Side-chain changes in an antibody against a LuxR-related regulator

The target, a LuxR C-terminal-related transcriptional regulator from Actinomycetes (possibly one domain of it): MRDRLAAADAIAPLSDRQREVLAALGHGASNHDIARQLHLTEGTVKQYVSGLMRDLGVTNRVRAALLAYQAGLTDIAHDNRDI

The starting antibody Fv: VH: QVQLQESGAELVRPGASVKLSCKASGYTFTIYAMNWVKQRPGQGLEWIGNIYLLGGKANYNQKFKDKATLTVDKSSNTAYIQLSSPTSEDSAVYYCTRRGFNEAYWGQGTTLTVSA VL: DIQLTQSPALMSASPGEKVTMTCSASSSDHYAYWYQQKPRSSPKPWIYLDSKLASGVPARFSGSGSGTSYSLTISSMEAEDAATYYCQQEYRASWTFGGGTKLELK

Computed backbone of the complex, before any changes:
Amino acid sequence: MRDRLAAADAIAPLSDRQREVLAALGHGASNHDIARQLHLTEGTVKQYVSGLMRDLGVTNRVRAALLAYQAGLTDIAHDNRDI
Amino acid sequence: QVQLQESGAELVRPGASVKLSCKASGYTFTIYAMNWVKQRPGQGLEWIGNIYLLGGKANYNQKFKDKATLTVDKSSNTAYIQLSSPTSEDSAVYYCTRRGFNEAYWGQGTTLTVSA
Amino acid sequence: DIQLTQSPALMSASPGEKVTMTCSASSSDHYAYWYQQKPRSSPKPWIYLDSKLASGVPARFSGSGSGTSYSLTISSMEAEDAATYYCQQEYRASWTFGGGTKLELK
């Protein structure tokens, strides 16, 4: 519970686009899957993944996905066709 | 299906604090912050700041750190901007807005007039 | 800490003319977004990610750019295109708007 608030505060300085990509990483999506889901090129997705990892200070995509989960970014349906 | 409904026009005296609202429906608060933008008559757009509902902190344009306070009420899906010690320089239209990769939504704007 | 300079601040075009306006950034490789605004109306999303047209935007509009230089182009001016156009970039949570280009019908 306390870790969730700290994680949410850590992602608050990201852009909304960075958080869209981060949420998908937290669901285990590949760059190809993210590109399809968000209607982006894989090149654009790679840029956002690199940027958000730099901005979060994490060394790899698994750590970024864990932070997304801890923040609660994956707990609420944010996919485009849900409630 | 995202809709942003802003509060009505306000006329205030200098120094009388004012709080404007933006009620969101369809807003995905786990991902998107609510942004506030100021536009004075005949002038361009200025970003004031945003507030991310899951986090405890707002992000501010340095220019507005001592003027604006951004808050949210999660139970009503409403974002607020409070302007301290308004002057004629604060007379403007205030927009709430959020943006994703493929869409953006803007409120209709709230006109604030600070009478001289 | 991005600064955006739009050029020109004011321009006119006759129907059928090609229109190009620019947005110069103080730092490189941030995606540009464009908005159209008419008097007494909210800004409308116009172009995303340098070049992706928003829903309902006519095909005569295009966006391009890279590095520090971005542009919005109208291949053939129409009366309804008279408006003010703003470019915008973001860096992390922070947004910056350009000063706008007002496009008038000649």
């Amino acid at each position: 519970m306390r870790d969730r608030l700290a994680a949410a505060d850590a992602i608050a300085p990201l852009s909304d686009r960075q958080r869209e990509v981060l949420a998908a990483l937290g669901h285990g999506a590949s760059n190809h899957d993210i590109a399809r889901q968000l209607h982006l090129t894989e090149g654009t997705v790679k840029q956002y993944v690199s940027g958000l990892m730099r901005d979060l200070g994490v060394t790899n995509r698994v750590r970024a996905a864990l932070l997304a989960y801890q923040a609660g970014l994956t707990d609420i349906a944010h996919d485009n066709r849900d409630i | 299906q995202v809709q942003l409904q802003e509060s009505g026009a306000e006329l205030v005296r200098p120094g009388a604090s004012v709080k404007l609202s933006c009620k969101a429906s369809g807003y995905t608060f786990t991902i998107y912050a609510m942004n506030w933008v100021k536009q004075r008559p005949g002038q361009g757009l200025e970003w004031i700041g945003n507030i991310y509902l899951l986090g405890g902190k707002a992000n501010y344009n340095q220019k507005f750190k001592d003027k604006a306070t951004l808050t949210v009420d999660k139970s009503s899906n409403t974002a607020y901007i409070q302007l301290s010690s308004p002057t004629s320089e604060d007379s403007a239209v205030y927009y709430c807005t959020r943006r994703g990769f493929n869409e953006a939504y803007w409120g209709q704007g709230t006109t604030l007039t600070v009478s001289a | 800490d991005i600064q955006l300079t739009q050029s020109p601040a004011l321009m006119s075009a006759s129907p059928g003319e090609k229109v190009t306006m620019t947005c110069s950034a103080s730092s490189s490789d941030h995606y540009a977004y464009w908005y159209q605004q008419k008097p007494r109306s909210s800004p409308k999303p116009w172009i995303y990610l340098d070049s992706k047209l928003a829903s309902g935007v006519p095909a005569r509009f295009s966006g391009s750019g890279s590095g520090t230089s971005y542009s919005l182009t109208i291949s053939s001016m129409e009366a309804e295109d008279a408006a003010t156009y703003y470019c915008q970039q973001e860096y992390r949570a922070s947004w910056t708007f350009g000063g706008g280009t007002k496009l008038e019908l000649k």

The site centred on the target helix carrying Asp16, Arg17, Arg19 and Glu20. It was flanked by the stretch from Asp9 to Ser15, the segment from Leu38 to Leu40, and the helical residues Tyr48 and Asp55. Numbering runs sequentially along each chain, not by an antibody scheme.

All structures and effects on binding were computed by prediction, and none was measured. Each design was made from, and compared with, the best so far, called the template.

1. The first design combined heavy-chain Tyr52→Lys and Gly56→Ala in CDR-H2. The tyrosine had packed against target Ile11, Ala12 and Arg19, and the glycine backbone had hydrogen-bonded to target Asp9. Predicted binding was greatly reduced, and no reliable complex emerged. Exchanging a ring for a positive charge beside an arginine may have been costly, though the alanine could also have contributed.

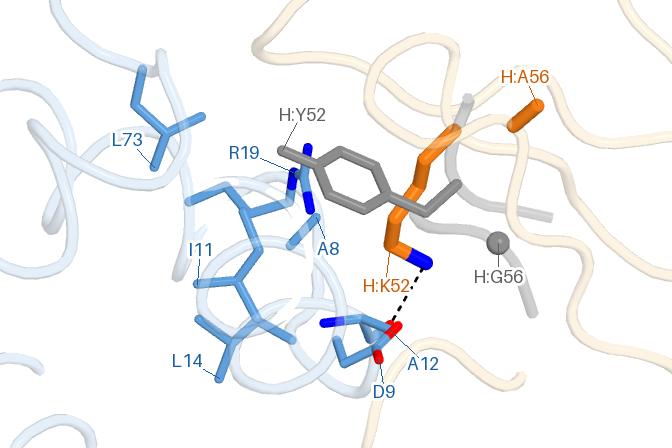
Heavy-chain Tyr52→Lys and Gly56→Ala near target Asp9, Ile11, Ala12 and Arg19, with old side chains gray, new ones orange and target residues blue. Only one of the repeated predictions is pictured each time, with dashes for its possible hydrogen bonds; the text follows the consensus of the predictions, so the two can differ.

2. Heavy-chain Arg99→Gly and Phe101→Leu altered CDR-H3. The arginine had lain against target Arg17, hydrogen-bonding through its backbone despite their like charges. The phenylalanine had nestled among target Arg17, Glu20, Val21, Leu38, Leu40 and Tyr48. This design was a far poorer predicted binder, with an uncertain placement. Shrinking both side chains may have left the loop too little support.

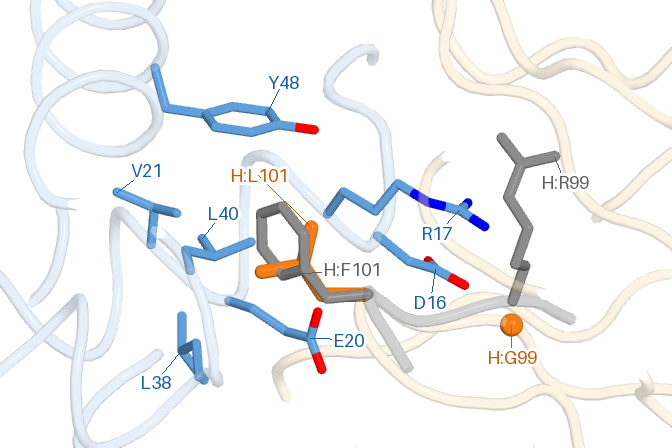
Heavy-chain Arg99→Gly and Phe101→Leu with target Arg17, Glu20, Leu38, Leu40 and Tyr48.

3. Heavy-chain Ala33→Pro in CDR-H1 came with Gly56→Pro in CDR-H2. The old backbones had hydrogen-bonded to target Asp16 and Asp9, respectively. The result was far inferior by the score and could not be positioned with confidence. Proline lacks an amide hydrogen and restricts backbone shape, so it probably suited at least one of these positions badly.

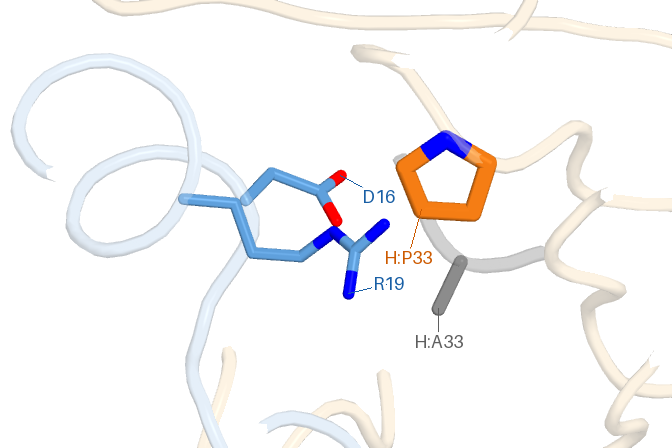
Heavy-chain Ala33→Pro beside target Asp16 and Arg19.

4. Heavy-chain Thr30→Asn and Ala33→Ser both lay in CDR-H1. The threonine had only grazed target Gly72, Leu73 and Ile76, while the alanine backbone had bonded to target Asp16. Predicted binding was improved, and this design became the template. The asparagine hydrogen-bonded to the backbone of target Leu73, and the serine kept the Asp16 bond while adding one to target Arg19. Either small polar group may have helped by reaching a nearby partner. The bond from heavy-chain Gly56 to target Asp9 disappeared, so it was evidently dispensable.

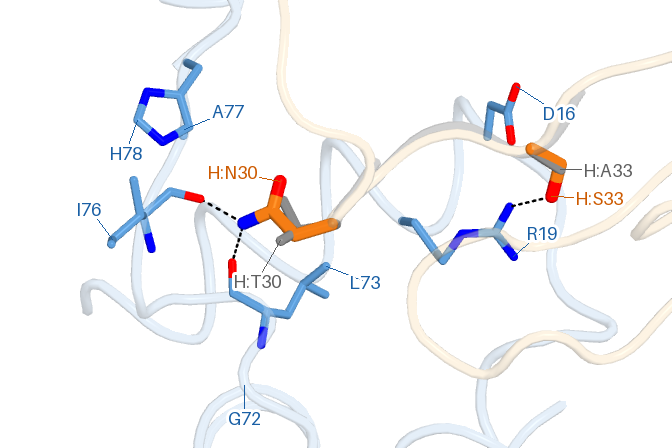
Heavy-chain Thr30→Asn and Ala33→Ser with target Asp16, Arg19, Gly72 and Leu73.

5. Heavy-chain Arg98→Ile in CDR-H3 was paired with light-chain Arg92→Ser in CDR-L3. The former arginine had no lasting target contact, whereas the latter had formed a salt bridge with target Asp55. The design was a poorer predicted binder. The serine merely brushed target Pro13, and neighbouring light-chain Ala93 lost its hold on that proline. The missing salt bridge was a likely cause, although the isoleucine, which made no steady contact, could have acted indirectly.

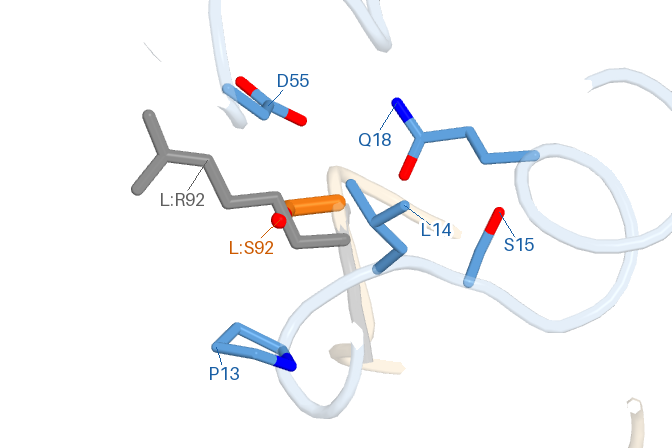
Light-chain Arg92→Ser near target Pro13 and Asp55.

6. Heavy-chain Arg99→Gly and Phe101→Leu were tried again on the current template, where the old residues still met target Arg17 and the pocket around Leu40 and Tyr48. Predicted binding fell sharply. The leucine retained most of the pocket contacts, apart from target Val21, but the glycine lost Arg17 and scarcely reached Asp16. Heavy-chain Asn102 also lost its bond to target Leu38. A more flexible loop with less grip on Arg17 was a plausible explanation.

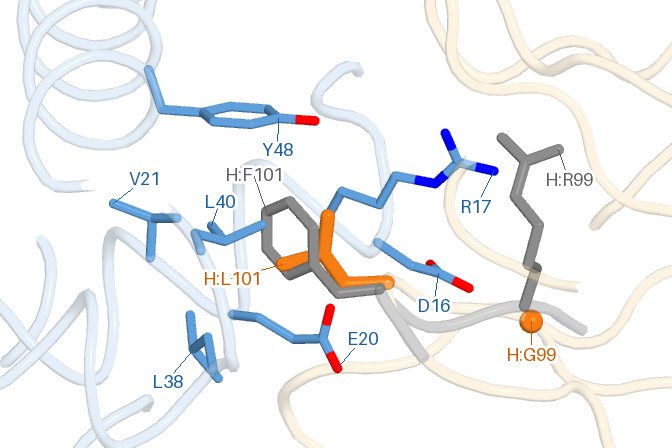
Heavy-chain Arg99→Gly and Phe101→Leu with target Asp16, Arg17, Val21, Leu40 and Tyr48.

7. Heavy-chain Tyr32→Gln in CDR-H1 accompanied light-chain Ala93→Met in CDR-L3. The tyrosine had rested on target Asp16 and Glu20, hydrogen-bonding to the latter. The alanine had packed against target Pro13, with a hydrogen bond between their backbones. The design was much inferior by the score and had no dependable binding orientation. Glutamine may have missed the ring's broad contact, or methionine may have crowded the close backbone approach.

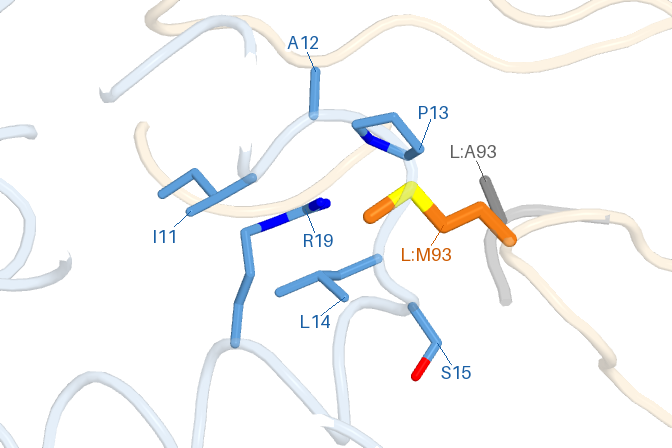
Light-chain Ala93→Met, overlaid on the template's pose, near target Ala12, Pro13 and Leu14.

8. Heavy-chain Asn30→Leu removed the amide bonded to the backbone of target Leu73, and light-chain Arg92→Phe removed the partner of target Asp55. Predicted binding was reduced. The leucine found no steady contact, while the phenylalanine leaned on target Pro13. That nonpolar contact apparently did not compensate for the lost polar pairings.

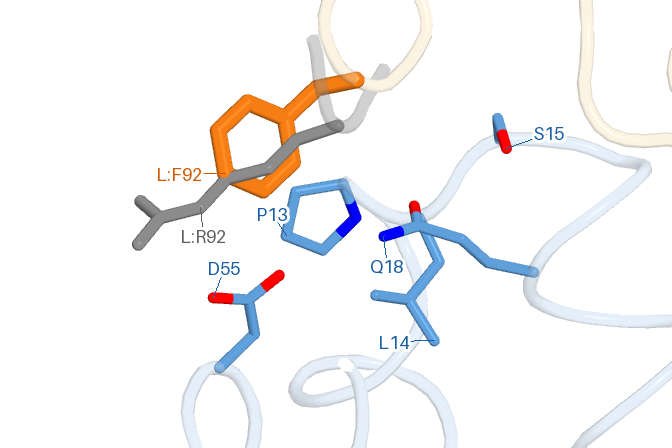
Light-chain Arg92→Phe near target Pro13 and Asp55.

9. Heavy-chain Arg99→Asp and Phe101→His changed the CDR-H3 residues that had faced target Arg17 and filled the adjoining pocket. This was a better predicted binder and became the template. The aspartate formed a salt bridge with Arg17. The histidine hydrogen-bonded to the Arg17 backbone and still packed against target Glu20, Leu40 and Tyr48, while the heavy-chain Gly100 backbone also bonded to Arg17. Turning repulsion into attraction probably helped, but neither change was tested alone.

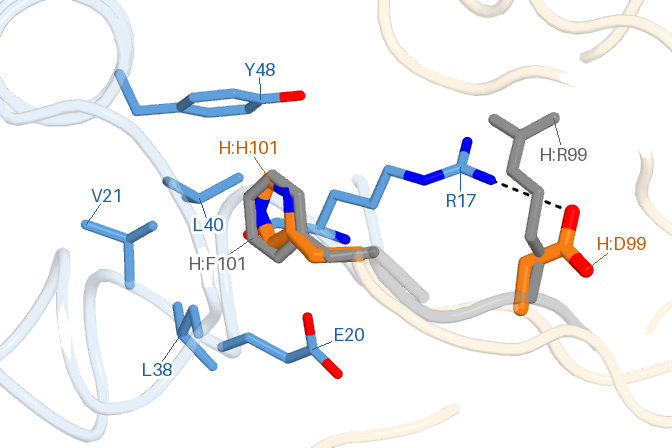
Heavy-chain Arg99→Asp and Phe101→His with target Arg17, Glu20, Leu40 and Tyr48.

10. Heavy-chain Ile31→Met and Ser33→Gly returned to CDR-H1. The isoleucine had packed on target Arg19, Glu20 and Ala23, its backbone bonding to Arg19, and in this template the serine had hydrogen-bonded to target Asp16. Predicted binding dropped steeply, leaving no trustworthy complex. Losing a branched side chain and a hydroxyl may have loosened the loop's fit against the helix.

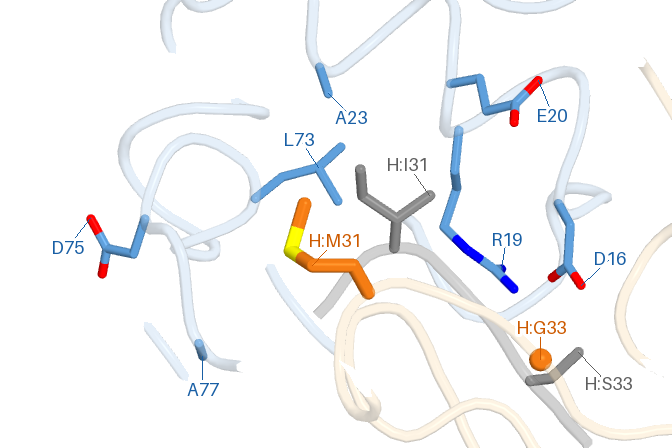
Heavy-chain Ile31→Met and Ser33→Gly, overlaid on the template's pose, with target Asp16, Arg19, Glu20 and Ala23.

11. Heavy-chain Tyr52→Val was combined with light-chain Tyr31→Ala in CDR-L1. The first tyrosine had covered target Ile11, Ala12 and Arg19; the second had hydrogen-bonded to target Gln47 and packed on Tyr48. The pair made a far poorer predicted binder. The valine no longer reached Ile11, the alanine had no stable contact, and the antibody shifted on the target. These large rings may have braced the two sides of the interface.

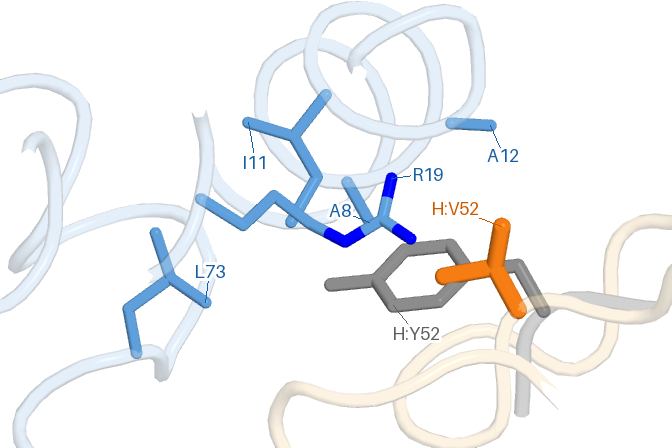
Heavy-chain Tyr52→Val with target Ile11, Ala12 and Arg19.

12. Heavy-chain Tyr52→Glu replaced the same ring over target Ile11, Ala12 and Arg19. Alongside it, heavy-chain Asn102→Leu altered a CDR-H3 residue that had bonded to the backbone of target Leu38 and touched His39. By the score this design was far inferior, and its placement was unresolved. Leucine could not supply a side-chain hydrogen bond. Neither charge had fared well in place of the tyrosine, suggesting that its flat packing surface mattered, though other changes always came with it.

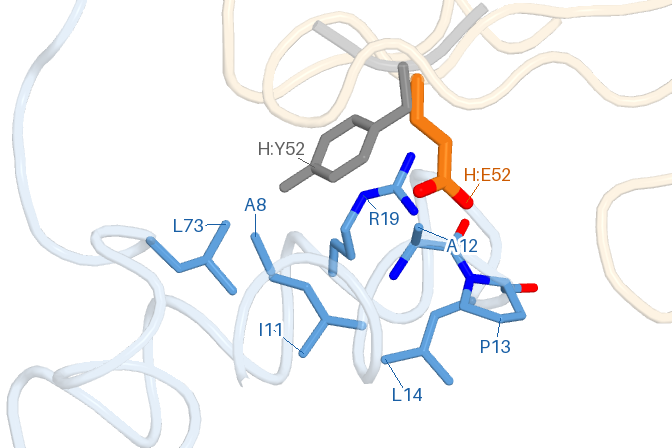
Heavy-chain Tyr52→Glu, overlaid on the template's pose, near target Ile11, Ala12 and Arg19.

13. Heavy-chain His101→Met came with light-chain Asp50→Thr in CDR-L2. The histidine had occupied the pocket and bonded to the backbone of target Arg17; the aspartate had no persistent target contact. Predicted binding was improved, and the design became the template. The methionine gave up the Arg17 bond but added packing on target Leu38 while keeping Leu40 and Tyr48. Heavy-chain Lys57 and Asn59 also gained contacts with target Ala12. A flexible nonpolar chain may have suited the pocket, although the threonine could have helped without touching the target.

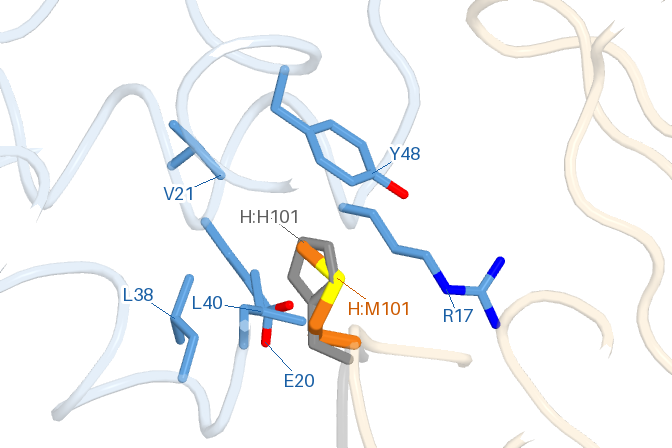
Heavy-chain His101→Met among target Arg17, Leu38, Leu40 and Tyr48.

14. Heavy-chain Gly26→Ala in CDR-H1 was joined by light-chain Ala93→Pro. The glycine had only skimmed target Arg81 and Ile83, while the alanine had bonded backbone to backbone with target Pro13. A large reduction in predicted binding followed. The new alanine made no steady contact, and the new proline hardly met Pro13. Its lack of an amide hydrogen plausibly explained the lost bond, though the heavy-chain change may have added to the cost.

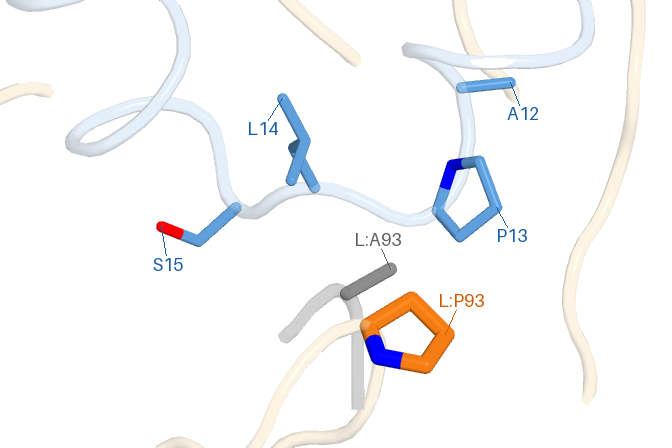
Light-chain Ala93→Pro beside target Ala12, Pro13 and Leu14.

15. Light-chain His30→Asp in CDR-L1 and Trp95→Tyr in CDR-L3 replaced residues with no sustained target contact. The design was a much poorer predicted binder. The aspartate brushed target Thr44 and Gln47, and the tyrosine hydrogen-bonded to the backbone of target Asp16, but heavy-chain Asp99 lost its packing on target Arg17. These contacts did not readily explain so large a fall; the tryptophan may have supported the loops from within.

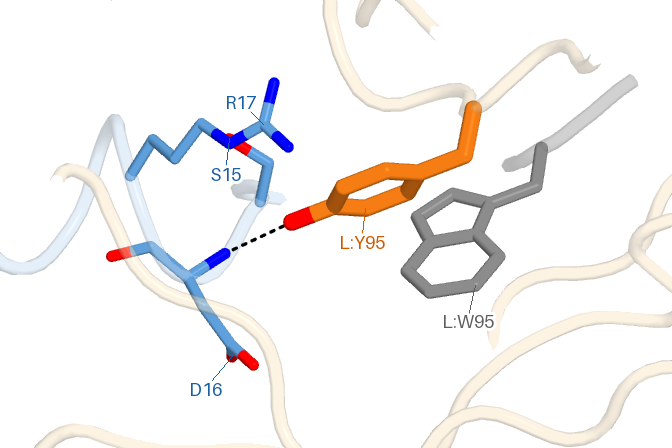
Light-chain Trp95→Tyr near target Ser15, Asp16 and Arg17.

16. Light-chain Lys52→Asn in CDR-L2 was paired with light-chain Trp95→Tyr. The lysine had hydrogen-bonded to the backbone of target His39, while the tryptophan had no steady target contact. The result was inferior by the score. The shorter asparagine lost His39, the tyrosine only grazed target Asp16, and heavy-chain Lys57 and Asn59 let go of target Ala12. Lost reach, weaker loop support or both could have been responsible.

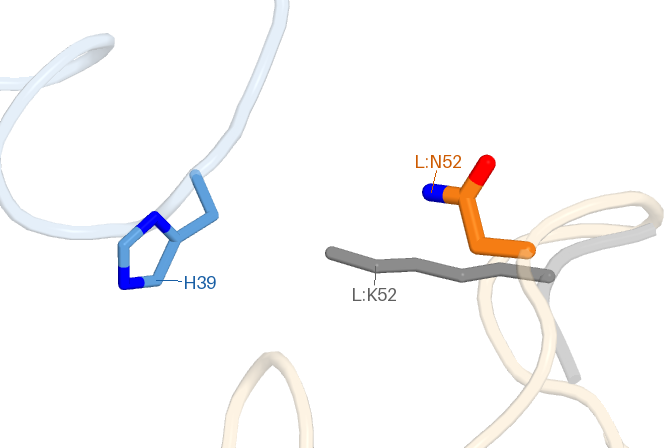
Light-chain Lys52→Asn beside target His39.

The best design overall was design 13, a far better predicted binder than the start, with a confidently modelled interface. It carried heavy-chain Thr30→Asn, Ala33→Ser, Arg99→Asp and Phe101→Met, together with light-chain Asp50→Thr.

Its sequence: VH: QVQLQESGAELVRPGASVKLSCKASGYTFNIYSMNWVKQRPGQGLEWIGNIYLLGGKANYNQKFKDKATLTVDKSSNTAYIQLSSPTSEDSAVYYCTRDGMNEAYWGQGTTLTVSA VL: DIQLTQSPALMSASPGEKVTMTCSASSSDHYAYWYQQKPRSSPKPWIYLTSKLASGVPARFSGSGSGTSYSLTISSMEAEDAATYYCQQEYRASWTFGGGTKLELK

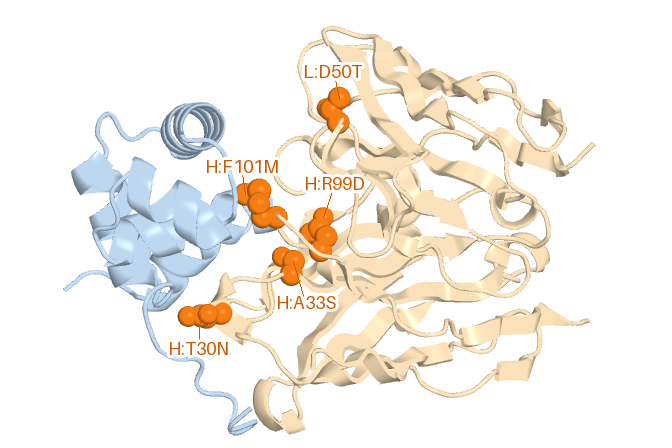
The whole final complex, with the target pale blue, the binder pale orange and side chains that differ from the start as orange spheres.

Because changes always came in pairs, the preference at each position remained an inference. At the centre, the predictions favored an acid at heavy-chain 99 facing target Arg17, and methionine at heavy-chain 101 against target Leu38, Leu40 and Tyr48. In CDR-H1 they favored small polar groups at heavy-chain 30 and 33, serving the target's Leu73 backbone and its Asp16 and Arg19, with heavy-chain Ile31 and Tyr32 retained against the helix.

Around that centre, they favored keeping heavy-chain Tyr52 and light-chain Tyr31 as broad packing surfaces, light-chain Arg92 opposite target Asp55, and a small light-chain Ala93 against target Pro13. Heavy-chain Asn102 and light-chain Lys52 supplied polar groups for the backbone of target Leu38 and His39. The predictions argued against proline where the backbone made hydrogen bonds, glycine at heavy-chain 33 or 99, nonpolar replacements for paired polar groups, and exchanging light-chain Trp95 for tyrosine, even though that tryptophan had no steady contact with the target.